# A nanobody against a GIY-YIG nuclease family protein

Target, a GIY-YIG nuclease family protein from Pelagerythrobacter marinus (possibly one domain): MSVYFMTCRSLGQVKIGHSCNPQRRLETLQSGCPMPLVIEATMRGGRAQEMALHSRFAAHRRQGEWFELTPEIDALITERRRAQNDKWFKRQGLVSELEKAA

Starting nanobody: EVQLVESGGGLVEAGGSLRLSCVASGLTSSIDSMAWFRQVPGQEREFVSHIFWTGDRKYYADSVKGRFTISRDNAKNAMYLQMNELKPDDTAVYYCAAKGYIGFIGITVENAKFWGQGTQVTVSS

This is the structural model for those sequences.
């Protein structure tokens, strides 16, 4: 079970939800939405983690599980995505240096 | 629909440098990440470098690390690959690739949504 951050950057909004299959959830939502959707990051957790995030960002809620993509939320997404991408590239055997004091 | 156009390839002597460009046009808001791949005839496309459209995190194949630098210019919808200390083994057609949808994994040959036409890089000894 994963919490996902699904952005619609053209509208400046993000859906914060949970799913056991975030990619299938995206496919379903994208089929009914003319705007491009991207799952930019995930984290472990179910309803409890989702509700904690909804409470944290309640002031920025637009409709349902959709929130304004504020700088604070964008920063959270970027940090999570960076961590996930680093792990993915390491698993592929493609990454040996991520942060360099050059 | 997104179109990717590579440029900057050519013939260069070993030890030389080239700068590749990839310009994206069309529905560029659907792009989340971009990468460079390269291919020698008769072989599979090989990962070279990867960059996320909204971040500064960069990834390199071990064979090019320290010699190649990927960068982006979001205002121009462009990605670049600065290739220094070129070796004959770097000879290949270089392809620009892009995808959207799932932004927490990198681009593979299988998940790339858009590809450019390729630009030839030839490094002579």
């Amino acid at each position: 079970m994963s919490v996902y951050f699904m952005t619609c950057r053209s509208l400046g909004q993000v859906k914060i939800g949970h799913s056991c299959n975030p990619q299938r959830r995206l496919e379903t939502l994208q089929s009914g939405c003319p705007m491009p959707l991207v799952i930019e990051a995930t984290m472990r957790g179910g309803r409890a983690q989702e509700m904690a995030l909804h409470s944290r960002f309640a002031a920025h809620r637009r409709q349902g599980e959709w929130f304004e993509l504020t700088p604070e939320i964008d920063a959270l997404i970027t940090e999570r995505r960076r961590a996930q991408n680093d792990k993915w590239f390491k698993r592929q055997g493609l990454v040996s240096e991520l942060e360099k004091a050059a | 629909e997104v179109q990717l156009v590579e440029s900057g390839g050519g013939l260069v002597e070993a030890g030389g440098s080239l700068r590749l460009s990839c310009v994206a046009s069309g529905l560029t808001s659907s792009i989340d990440s971009m990468a460079w791949f390269r291919q020698v005839p008769g072989q599979e496309r090989e990962f070279v470098s990867h960059i996320f459209w909204t971040g500064d995190r960069k990834y390199y194949a071990d064979s090019v690390k320290g010699r190649f630098t990927i960068s982006r210019d979001n205002a121009k919808n462009a990605m670049y690959l600065q290739m220094n200390e070129l070796k004959p083994d770097d000879t290949a057609v270089y392809y620009c690739a892009a995808k959207g949808y799932i932004g927490f994994i990198g681009i593979t040959v299988e998940n790339a949504k858009f590809w450019g036409q390729g630009t030839q890089v030839t490094v002579s000894s």

The site includes a target strand (V38 to T42), neighboring Q23, L26, Q30 and P36, and a helical stretch (R81 to Q92) with the loop after it. The binder's CDR3 pairs its backbone with target I39 and reaches target W88. CDR2 and nearby framework lie along the helix, while CDR1 meets target P36 and R81.

All structures and binding effects here are computed, and none is measured. Numbering is sequential along each chain, not by antibody convention, and residues are the binder's unless marked as the target's. Each design is compared with the baseline, the best design so far.

## Around target R81 and I39

G55E, in CDR2, is computed to be strongly unfavorable. G55 has no steady contact, whereas E55 forms a salt bridge with target R81. However, Y101 loses its backbone hydrogen bond to target I39, and packing on target Q23 and N85 is reduced. These losses may outweigh the new charge pair.

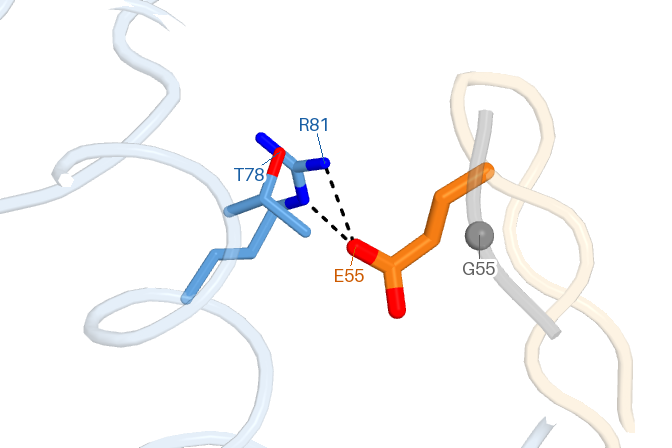
G55E near target T78 and R81, with the old side chain gray, the new one orange and target residues blue. Here and below, any dashes link polar atoms that lie close in one sampled model; only those that persist from model to model count as bonds in the text.

D32E+G103D is also computed to be highly unfavorable. The salt bridge from D32 to target R81 disappears, as do the backbone bonds from G103 to target I39 and R81, and neither replacement finds a lasting partner. Y101 releases target I39 too. Aspartate may not fit so close to the strand, though D32E could share the blame.

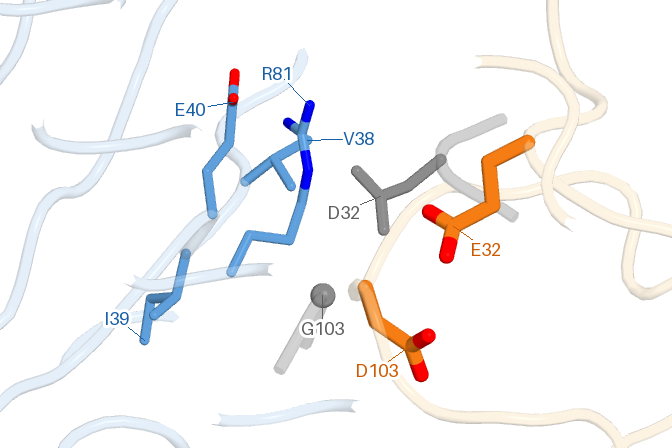
D32E+G103D with target V38, I39, E40 and R81.

For Y101F, in CDR3, the computed effect is strongly unfavorable. Tyrosine rests against target L26 and Q30 and bonds through its backbone to target I39. Phenylalanine meets target Q23 instead, while I102 loses its packing. Removing one hydroxyl appears to shift the loop, for reasons the contacts do not reveal.

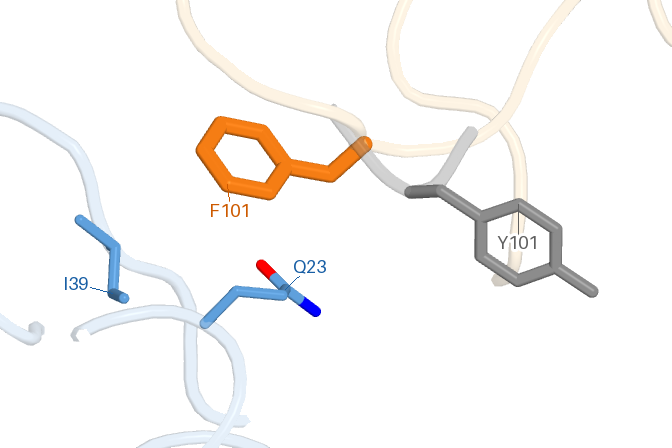
Y101F near target Q23 and I39, with the old binder laid onto the new pose.

Y101G is computed to be favorable and becomes the baseline. The ring's packing is gone, but the backbone bond to target I39 survives, and the T54 backbone gains a bond to target R81. Together with Y101F, this suggests that strand pairing matters more here than an aromatic ring.

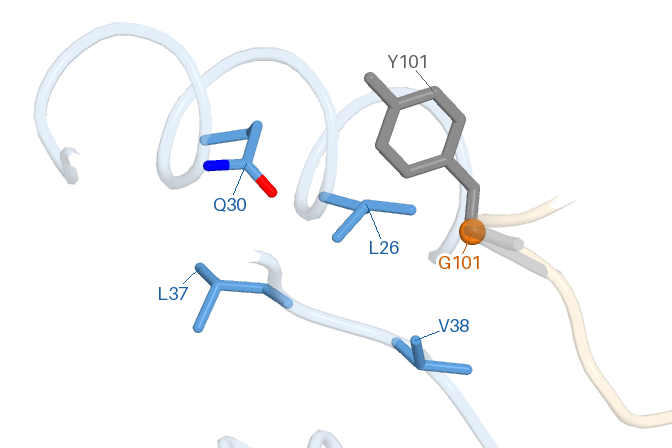
Y101G beside target L26, Q30, L37 and V38.

## Along the helix and across the strand

R57L+I107F is computed to be very unfavorable. Leucine still leans on target R82 and avoids arginine's like-charge approach, but gives up a salt bridge to target D86 and a bond to the target E99 backbone. F107, like I107, only grazes the helix. The lost polar contacts are a plausible cause, although neither substitution is tested alone.

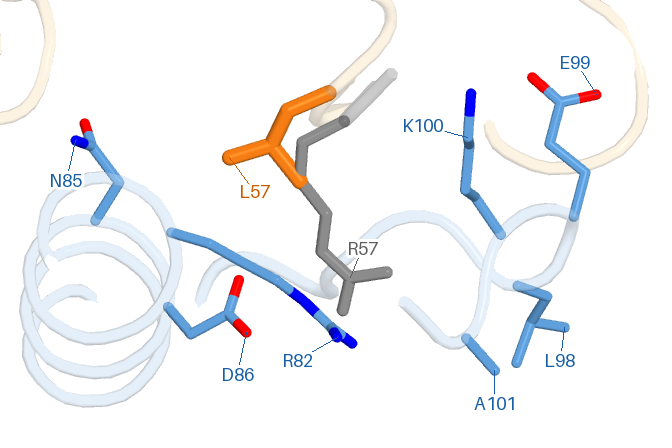
R57L near target R82, D86 and E99.

F104S gives an unfavorable computed result. Phenylalanine spreads across target I39, E40, A41, T42 and Q84, and serine retains only the last. A small polar side chain probably cannot cover this surface between strand and helix.

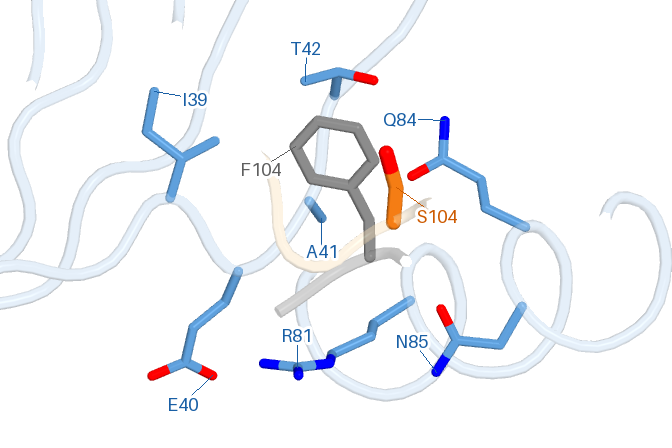
F104S with target I39 to T42 and Q84.

Y59R+G106I is computed to be strongly unfavorable. In the baseline, Y59 lies against target N85, D86, F89 and L98 and hydrogen-bonds to that aspartate, while G106 brushes target W88 and F89. The variant cannot be placed reliably, so its contacts offer no explanation.

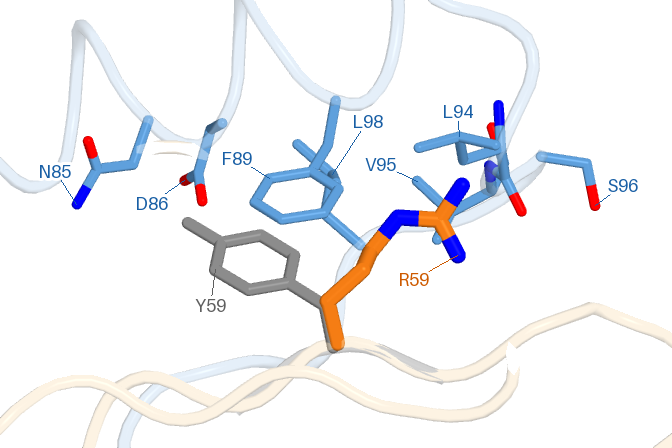
Y59R near target N85, D86, F89 and L98, with the variant laid onto the earlier design's pose.

With G101N+F104A, the computed change is sharply unfavorable. N101 keeps the backbone bond to target I39, adding packing on target L26 and a bond to the target L37 backbone. A104, however, only skims the surface that phenylalanine covers. Given F104S, the missing ring probably accounts for part of the cost.

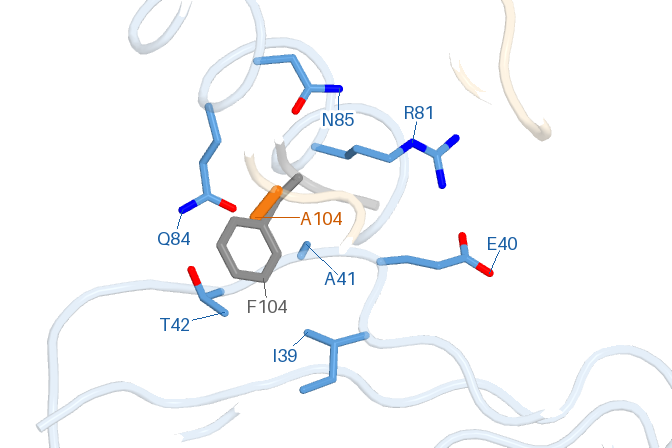
F104A with target I39 to T42, Q84 and N85.

## The flanks at target P36 and W88

S30F+T108N is computed to be favorable, and both substitutions join Y101G in the baseline. F30 keeps serine's contact with target P36 and extends to target Q30. N108 stays against target W88, as threonine does, and adds a hydrogen bond to target Q92. The broader ring, the longer polar side chain or both could supply the gain.

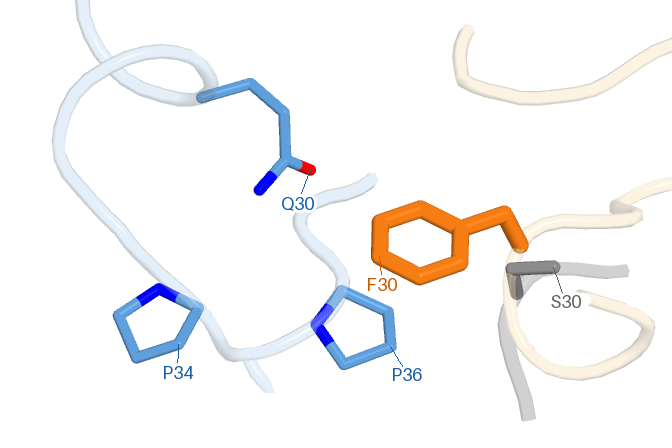
S30F beside target Q30, P34 and P36.

Restoring two starting residues, F30S+G101Y, is computed to be strongly unfavorable. S30 holds neither of the phenylalanine's contacts. Y101 keeps the strand bond and meets target L26, but I102 loses its own contact there. This agrees with the earlier gains without separating the two positions.

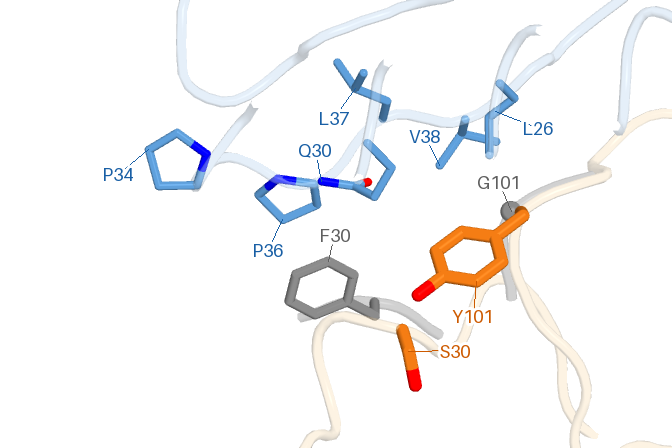
F30S+G101Y with target L26, Q30 and P36.

## The charged and aromatic surfaces

D32K+D56E is computed to be highly unfavorable. K32 sits against target V38, which aspartate hardly reaches. E56 preserves the salt bridges to target R81 and R82 but loses packing on the latter, and G101 loses its bond to target I39. A positive charge near the target's arginines might unsettle the fit, though the longer acid could also contribute.

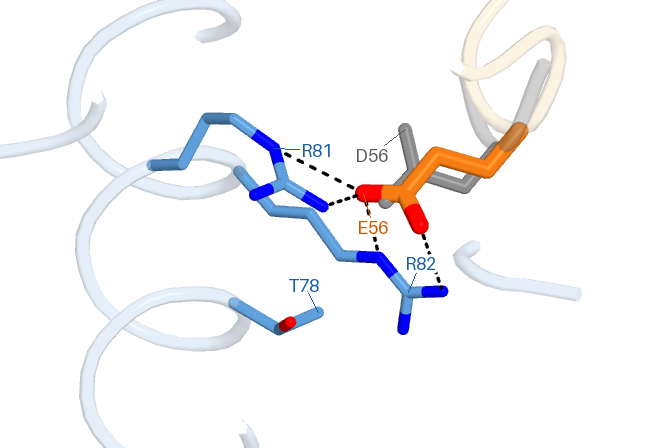
D56E near target T78, R81 and R82.

The computed effect of F104R+G106F is very unfavorable. The design replaces the ring lying across the target strand with a charged side chain and adds bulk beside target W88 and F89. Either could be disruptive, but no dependable binding arrangement emerges to show how.

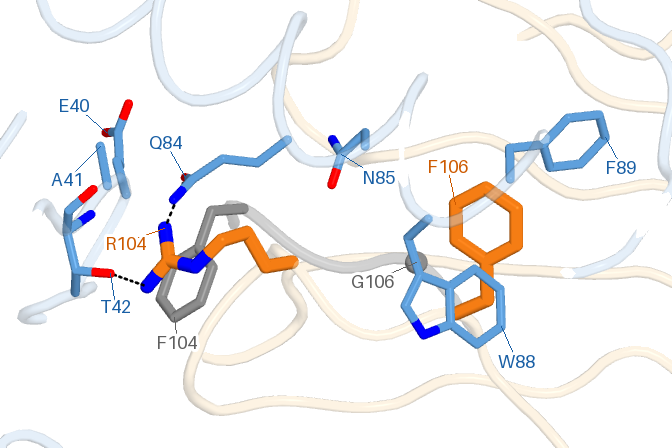
F104R+G106F with target E40 to T42, Q84, W88 and F89.

Y59E is computed to be unfavorable. Glutamate retains contact with target F89 but loses tyrosine's packing on target N85 and D86, along with the hydrogen bonds to the latter. An acid is probably a poor neighbor for that aspartate, and it covers less of the helix.

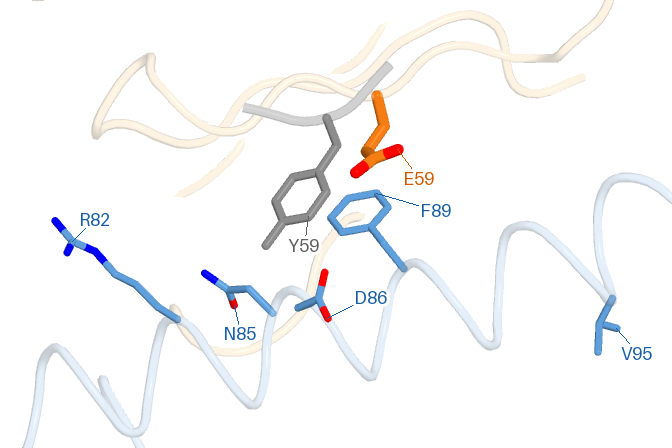
Y59E beside target N85, D86 and F89.

D32I+G55E comes out as favorable in the computation, and both substitutions enter the baseline. I32 turns a glancing contact with target V38 into hydrophobic packing. E55, where glycine has no stable partner, forms salt bridges with target R81 and R82, although D56 loses its bridge to the latter. The I105 backbone gains a bond to target N85.

Unlike G55E alone, this design preserves the strand pairing. Removing the acid at position 32 may help accommodate one at 55, but the baseline has also changed in between, so the reversal has no single established cause.

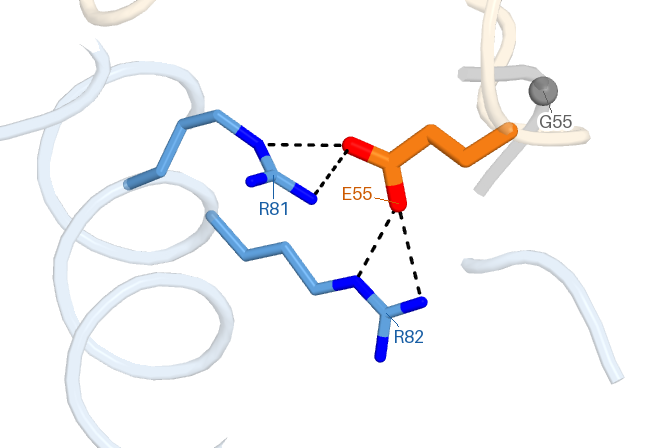
G55E with target R81 and R82.

## The strand around target V38

I32F+G106E is computed to be strongly unfavorable. It enlarges the side chain on target V38 and puts a charge where glycine lightly meets target N85, W88 and F89. The resulting complex is too uncertain to interpret. All three designs that replace G106 share this problem, suggesting little room there, though each carries a second substitution.

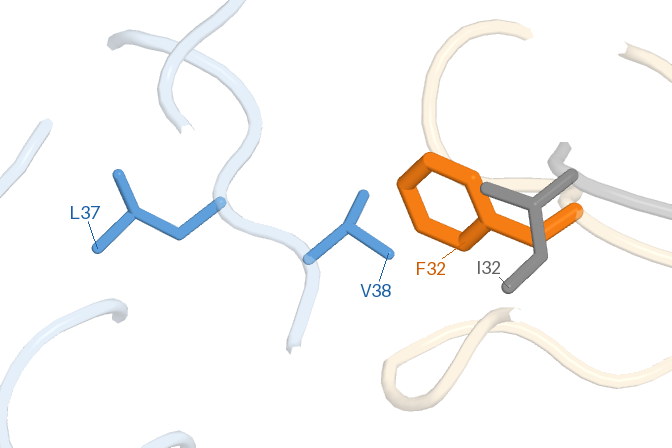
I32F beside target L37 and V38.

For F104M, the computed result is highly unfavorable. Methionine contacts target V38, E40 and R81 in place of the ring's broad patch. Its backbone bonds to target I39, while G101 and G103 both lose their bonds to that residue. The loop appears to slip out of register, so hydrophobicity alone seems insufficient here.

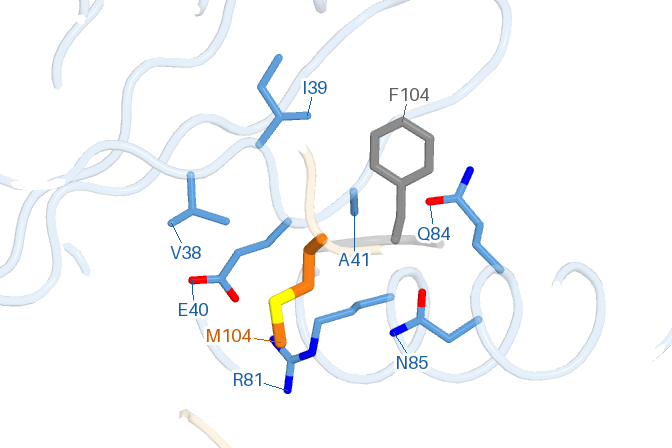
F104M with target V38 to A41, R81 and Q84.

## The whole interface

The best design carries S30F+D32I+G55E+Y101G+T108N. It is computed to be far more favorable than the starting nanobody, and its interface is predicted with confidence.

Final nanobody: EVQLVESGGGLVEAGGSLRLSCVASGLTSFIISMAWFRQVPGQEREFVSHIFWTEDRKYYADSVKGRFTISRDNAKNAMYLQMNELKPDDTAVYYCAAKGGIGFIGINVENAKFWGQGTQVTVSS

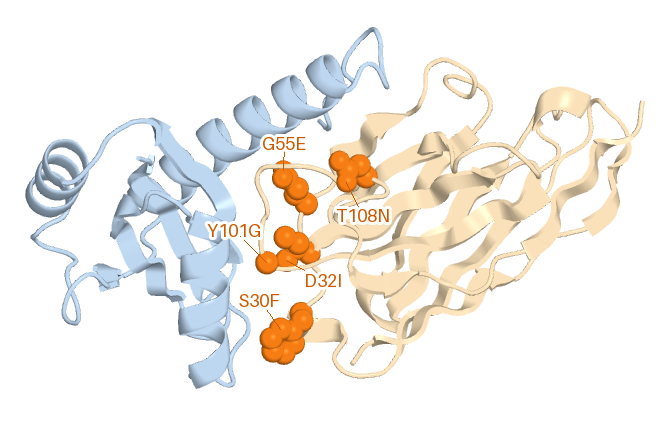
The final complex, with the target pale blue, the binder pale orange and the side chains that differ from the start as orange spheres.

The predictions favor a CDR3 that pairs with target I39 through glycines at 101 and 103, with I102 packed alongside and phenylalanine at 104 spanning strand and helix. Along the helix they favor tyrosine at 59 and, less certainly, arginine at 57, both engaging target D86. F47, H50 and I105 cover target F89 and W88, though these positions are untested.

Supported only as pairs are aromatic F30 near target P36 with polar N108 on target W88, and aliphatic I32 on target V38 with acidic E55 facing target R81 and R82. The predictions argue against small or flexible replacements for F104, an acid at 59 and, more tentatively, side chains at 103 or 106. Above all, they disfavor new contacts that come at the expense of the existing backbone pairing with target I39.